The starting design is a nanobody against a PilZ domain-containing protein from Pseudomonadota.

Target: MALSQNFLRRRDPRQRVSFTAILECRGVSQNVRVVDFSATGLRVDGIQGLATGDPIQISFSPDIVLTGEIAWCVWHKAGIKLVSALDEAHPAYLFLSDQASAIEQLRIRAIAAIAKERAGSTGHSGSGSL

Starting nanobody: QVQLQESGGGLVQAGGSLRLSCAASGSDVSGFPFGWYRQAPGKEREQVAGITSDGTTRYADSVKGRFTISRDNDTVYLQMNSLKPEDTAVYYCAAVRIDEDDPGSGSQYWGQGTQVTVSS

In silico complex, binder last:
């Protein structure tokens, strides 16, 4: 219990994702790309016609709908403050965690590919690479 | 806290140029994205230009090729060339502090605005 609190800083750091969601503000829907999240907020890209303080709903799927407001926006990017923090059992958090795992796996493979190329073509990264 | 102060507005003939400045004070803003917005009478406020902390710029279609946003330390500029009567508006500078650990905890700061009037 105490260990999980020390290791579960879900708010601080944010996690990267990349998926399309539907954002609704005052009855007008638009597609946006969710690019990172914390337990209390989302960052989105591709927004239009939104301003700080706008109340919004954002849907990851027909069954996962969150309520929040625009905390900041610059050009086509915005931060969303969620009405309620997401706990680990929340369906939206599980969805976000799955998306974050997918992006992290791609990042790990890219780093490994760069390291392999730096080590040379022979593949002799033997015991020295430990 | 961040405080923004616009300057450089005024009356200009169509086809003329103006350079707006936005001076930031109160905190270090080197990592903040900035934007220029405008609001004409009876219209909604619209973003006309933006600049990220790494220097990437973006423009509304209505001003592309005529307006240039730039940044020098804690000052952001908007060079406005080939001005048209429809560019008449109050121009606002805005800055965003984005929380690195919580995307929903950022702050947006606004200046008080500077009037630009383009006569035909």

Both chains are numbered sequentially, without an antibody numbering scheme. All structures and changes in binding here are predictions, not measurements.

The nanobody's CDR3 lays P103 against target R14, F37 and G41 to R43, while D102 hydrogen-bonds to S38 and T40. Binder V96, I98, Q47 and R58 cover the target strand and loop from W72 to W75. Each design is compared with the best so far, called the reference.

## Design 1: P33H

Binder P33, in CDR1, rests on target V74. Replacing it with histidine outperforms the start in silico and gives a new reference. H33 has no lasting contact, though binder Q108 now packs against target W72, so the benefit may be indirect.

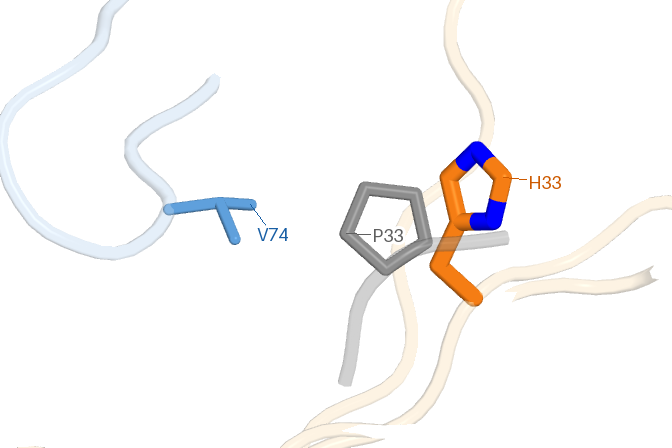
P33H near target V74, with the old side chain gray, the new one orange and target residues blue. Here and below, any dashes link polar atoms that lie close in one sampled model; a bond that most other predictions lack is treated as absent in the text.

## Design 2: G50I, R58K, D99E, G104L

In CDR2, G50 grazes target W75, and R58 leans on it near the like-charged K77. In CDR3, D99 has no stable partner and G104 skims target G41, A71, I80 and K81. The design underperforms badly in silico, with no reliable pose. Bulk at either glycine could be responsible.

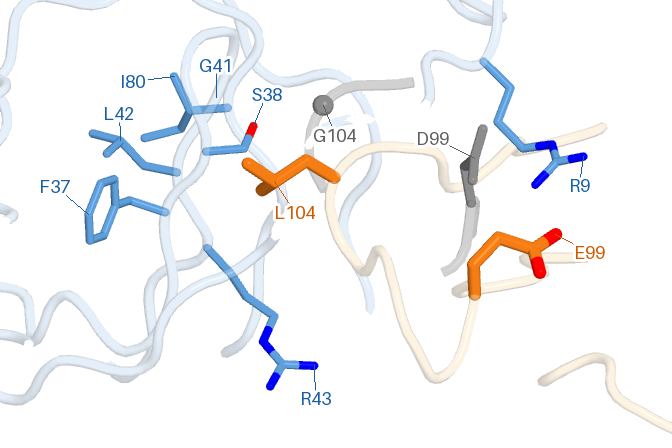
G104L and D99E with target R9, F37, S38, G41 to R43 and I80.

## Design 3: I98M

CDR3's I98 sits on target W72. Methionine performs about level with the reference in silico and is not kept. It reaches V74 as well as W72, suggesting that either hydrophobic side chain serves here.

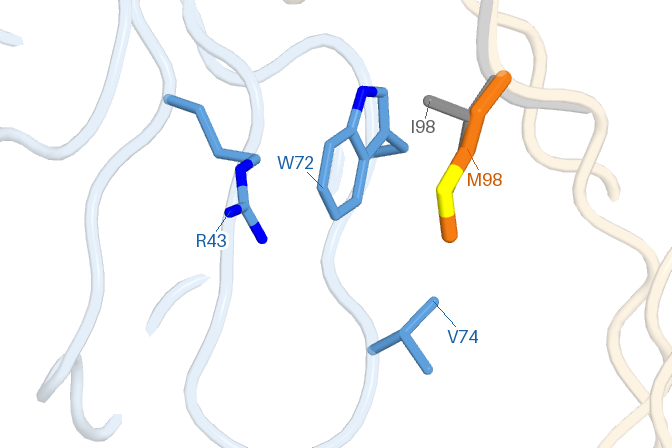
I98M with target R43, W72 and V74.

## Design 4: D28N, R58K, Y59E, R97Y

D28 in CDR1 and R97 in CDR3 lack steady contacts. R58 lies on target W75 near K77, and Y59 brushes W75. Together the mutations outperform the reference in silico, and all are carried forward.

K58 keeps the packing without the close approach to K77, binder A60 joins in on W75, and Y97 grazes W72. Less charge repulsion may help, but no mutation can be credited alone.

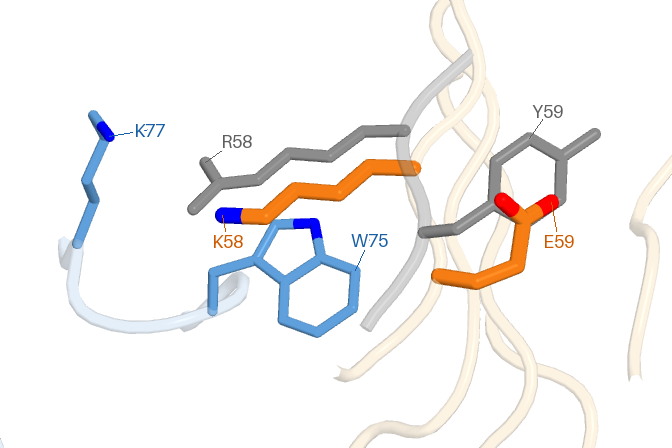
R58K and Y59E with target W75 and K77.

## Design 5: F32L, K58N, Y97E, G104S

CDR1's F32 has no regular contact, K58 lies on target W75, Y97 grazes W72, and G104 skims the patch around G41 and K81. In silico, this set underperforms by a wide margin. N58 hydrogen-bonds to W75, and S104 bonds to T40 and presses on K81, while binder Q108 loses its W72 packing. The new hydrogen bonds apparently fail to offset costs elsewhere.

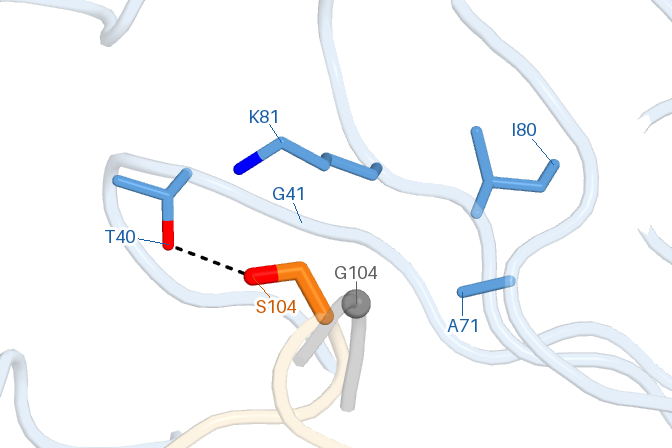
G104S with target T40, G41, A71, I80 and K81.

## Design 6: D102E, S105V

In CDR3, D102 hydrogen-bonds to target S38 and T40, and S105 has no steady partner. The pair outperforms in silico and becomes the reference.

E102 keeps those bonds, V105 brushes W72, and binder P103 gains packing on S38. However, binder V96 and Q108 come off W72, and framework Y37 loses its bond to the C73 backbone. The longer acid may let the loop settle more favorably, though valine could also contribute.

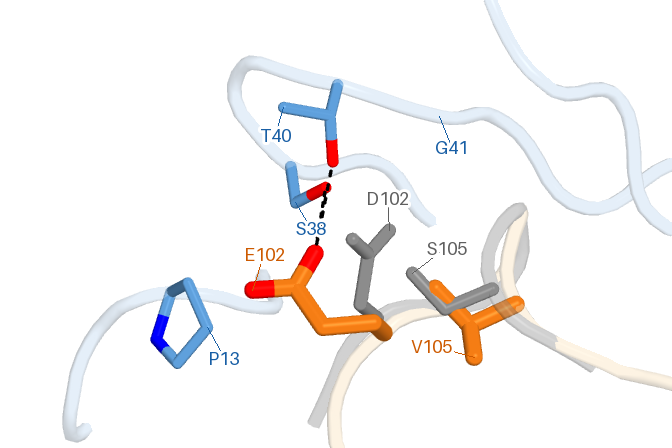
D102E and S105V with target P13, S38, T40 and G41.

## Design 7: E59A, V96D, D101N, S107W

V96 packs against target V74 and D101 against P13, while E59 and S107 lightly touch W75 and A71, respectively. The result heavily underperforms in silico and yields no trustworthy pose. Placing a charge against hydrophobic V74 is a plausible cause, as is crowding by tryptophan.

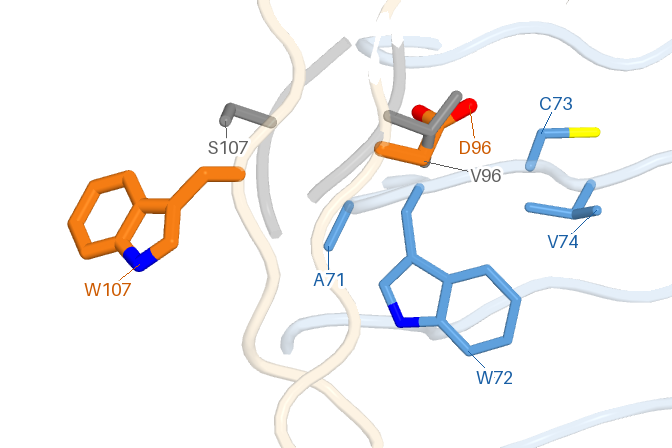
V96D and S107W with target A71 to V74.

## Design 8: K58R, G104S

K58 rests on target W75, and G104 lies lightly over G41, L42, A71, I80 and K81. This combination underperforms the reference in silico. R58 still covers W75, and S104 bonds to T40 and packs against T40 and K81. Even serine may crowd the loop, although arginine could share the blame.

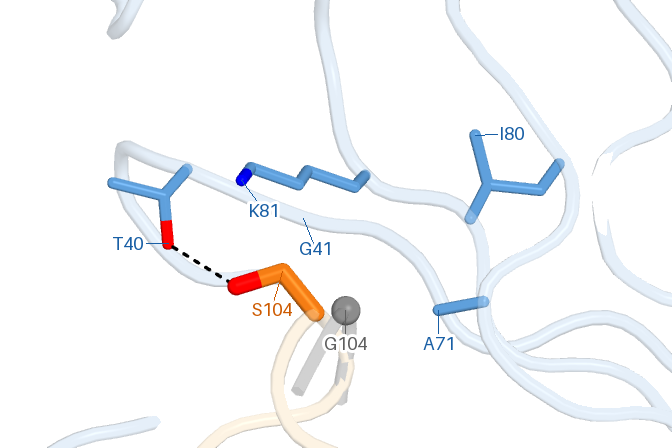
G104S with target T40, G41, A71, I80 and K81.

## Design 9: E59Y, E102D, V105G, S107A

E102 bonds to target S38 and T40, while E59, V105 and S107 graze W75, W72 and A71, respectively. In silico the design underperforms. D102 makes the same bonds and binder V96 regains W72, but A60 leaves W75. That loss may matter, as may undoing D102E.

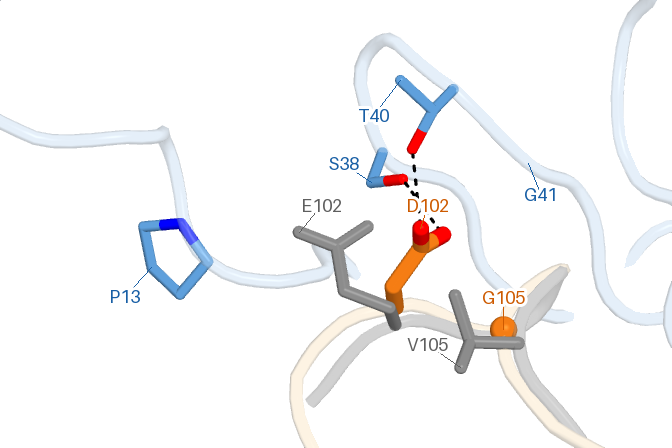
E102D and V105G with target P13, S38, T40 and G41.

## Design 10: S53P

S53, in CDR2, makes no sustained contact with the target. Proline outperforms it in silico and joins the reference. P53 has no steady partner either, so contacts do not explain the gain. Proline restricts the backbone and might steady the loop.

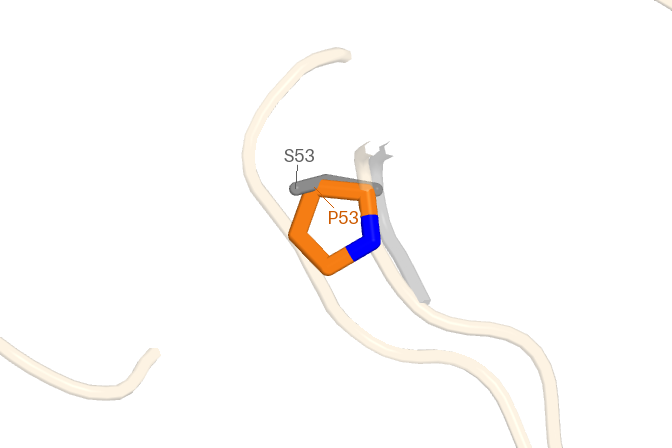
S53P, with no target residue close enough to be drawn.

## Design 11: I98V, G104Y

I98 packs against target W72, and G104 skims the patch around G41 and I80. These mutations underperform severely in silico. V98 stays on W72, Y104 presses on T40, G41, A71, I80 and K81, and binder Q108 loses its packing on T52. The ring may be wedging the loop out of position.

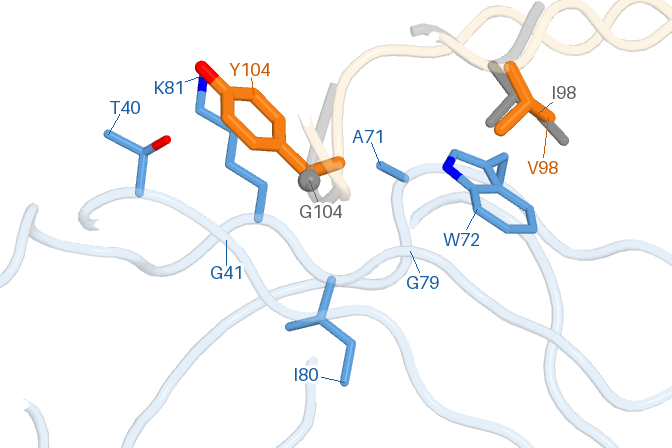
G104Y and I98V with target T40, G41, A71, W72 and G79 to K81.

## Design 12: I98Y, D99N, D101S, G106D

Within CDR3, I98 sits on target W72, D99 has no stable partner, D101 brushes P13 and R14, and G106 grazes A71 and W72. The design greatly underperforms in silico, and its placement is unresolved. A ring at 98 or a charge at 106 might disturb the fit against W72.

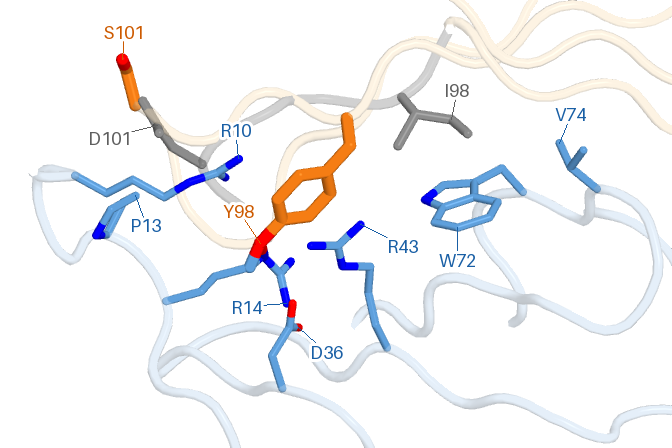
I98Y and D101S with target R10, P13, R14, D36, R43, W72 and V74.

## Design 13: H33P, D54G, K58R, E59Y

H33 and CDR2's D54 lack lasting contacts, while K58 packs on target W75 and E59 grazes it. The reference holds, as this set underperforms in silico. P33 returns to V74, but R58 again nears K77 and binder A60 leaves W75. Repulsion and lost packing could both contribute.

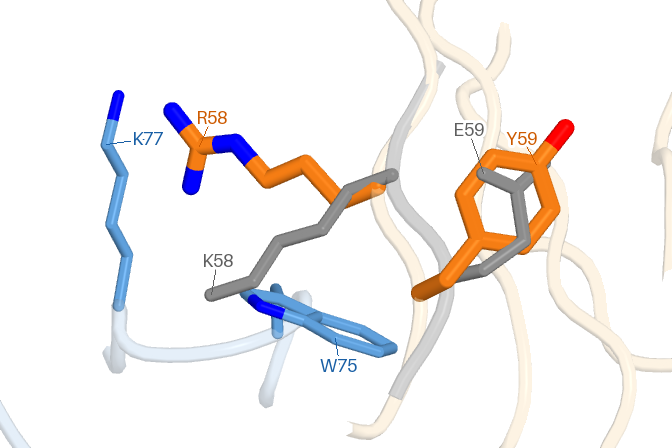
K58R and E59Y with target W75 and K77, the old binder laid onto the new pose.

## Design 14: G50A, S107L

G50 lightly touches target W75, and S107 does the same at A71. Enlarging both underperforms in silico. A50 packs on W75 as binder A60 comes off it, and L107 still only grazes A71. The added methyl at 50 may displace more useful packing.

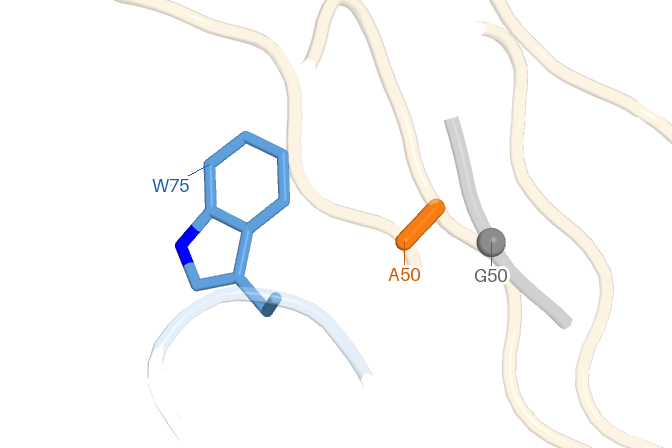
G50A with target W75.

## Design 15: E59Y, G104S

E59 brushes target W75, and G104 skims the patch around G41 and K81. Here the design underperforms sharply in silico. S104 again bonds to T40 and presses on K81, and binder A60 loses W75, as with every return to Y59. Both parts of the interface may be disturbed.

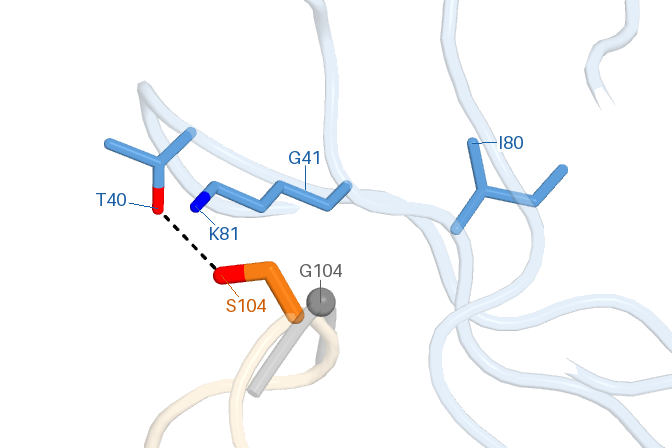
G104S with target T40, G41, I80 and K81.

## Design 16: G50Y, I98L, G104L, G106A

I98 rests on target W72, while G50, G104 and G106 sit lightly against W75, the G41 patch and A71/W72, respectively. This design underperforms drastically in silico, without a dependable pose. There is probably too little room for side chains at one or more of these glycines.

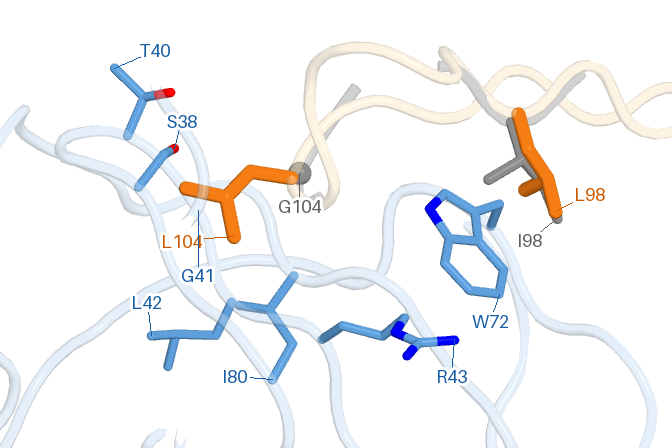
G104L and I98L with target S38, T40 to R43, W72 and I80, the variant laid onto the earlier design's pose.

## What the predictions favor

Design 10 is the overall best, carrying D28N, P33H, S53P, R58K, Y59E, R97Y, D102E and S105V. It far outperforms the start in silico, with a confidently modelled interface.

Final nanobody: QVQLQESGGGLVQAGGSLRLSCAASGSNVSGFHFGWYRQAPGKEREQVAGITPDGTTKEADSVKGRFTISRDNDTVYLQMNSLKPEDTAVYYCAAVYIDEDEPGVGSQYWGQGTQVTVSS

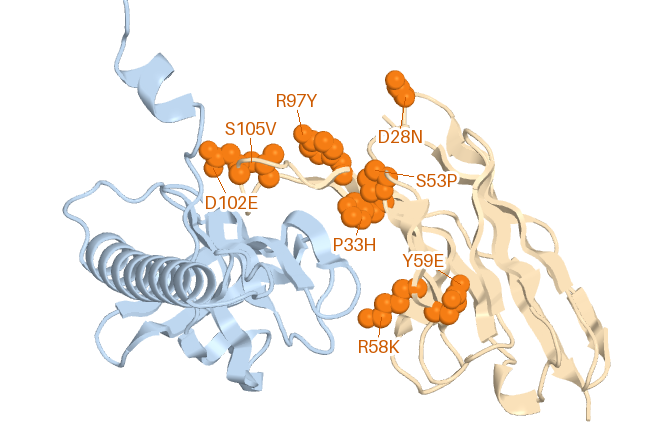
The final complex, with the target pale blue, the binder pale orange and side chains that differ from the start as orange spheres.

The predictions favor binder P103 nestled against target R14, F37, S38 and G41 to R43, its backbone bonded to W72. Beside it, E102 offers an acid to the hydroxyls of S38 and T40, and the E100 backbone bonds to R14. Target V74 and W72 suit aliphatic partners: valine at 96, and isoleucine or methionine at 98. Binder Q47, K58 and A60 pack around W75, with Q47 also bonding to its backbone, while Q108 supplies polar bonds to T52 and the C73 backbone.

The models disfavor replacing binder G50, G104 or G106, putting a charge at 96, and restoring R58 or Y59, although these mutations were only tried in combinations. Where a glycine lies close against this target, leaving it small looks safer than adding contacts.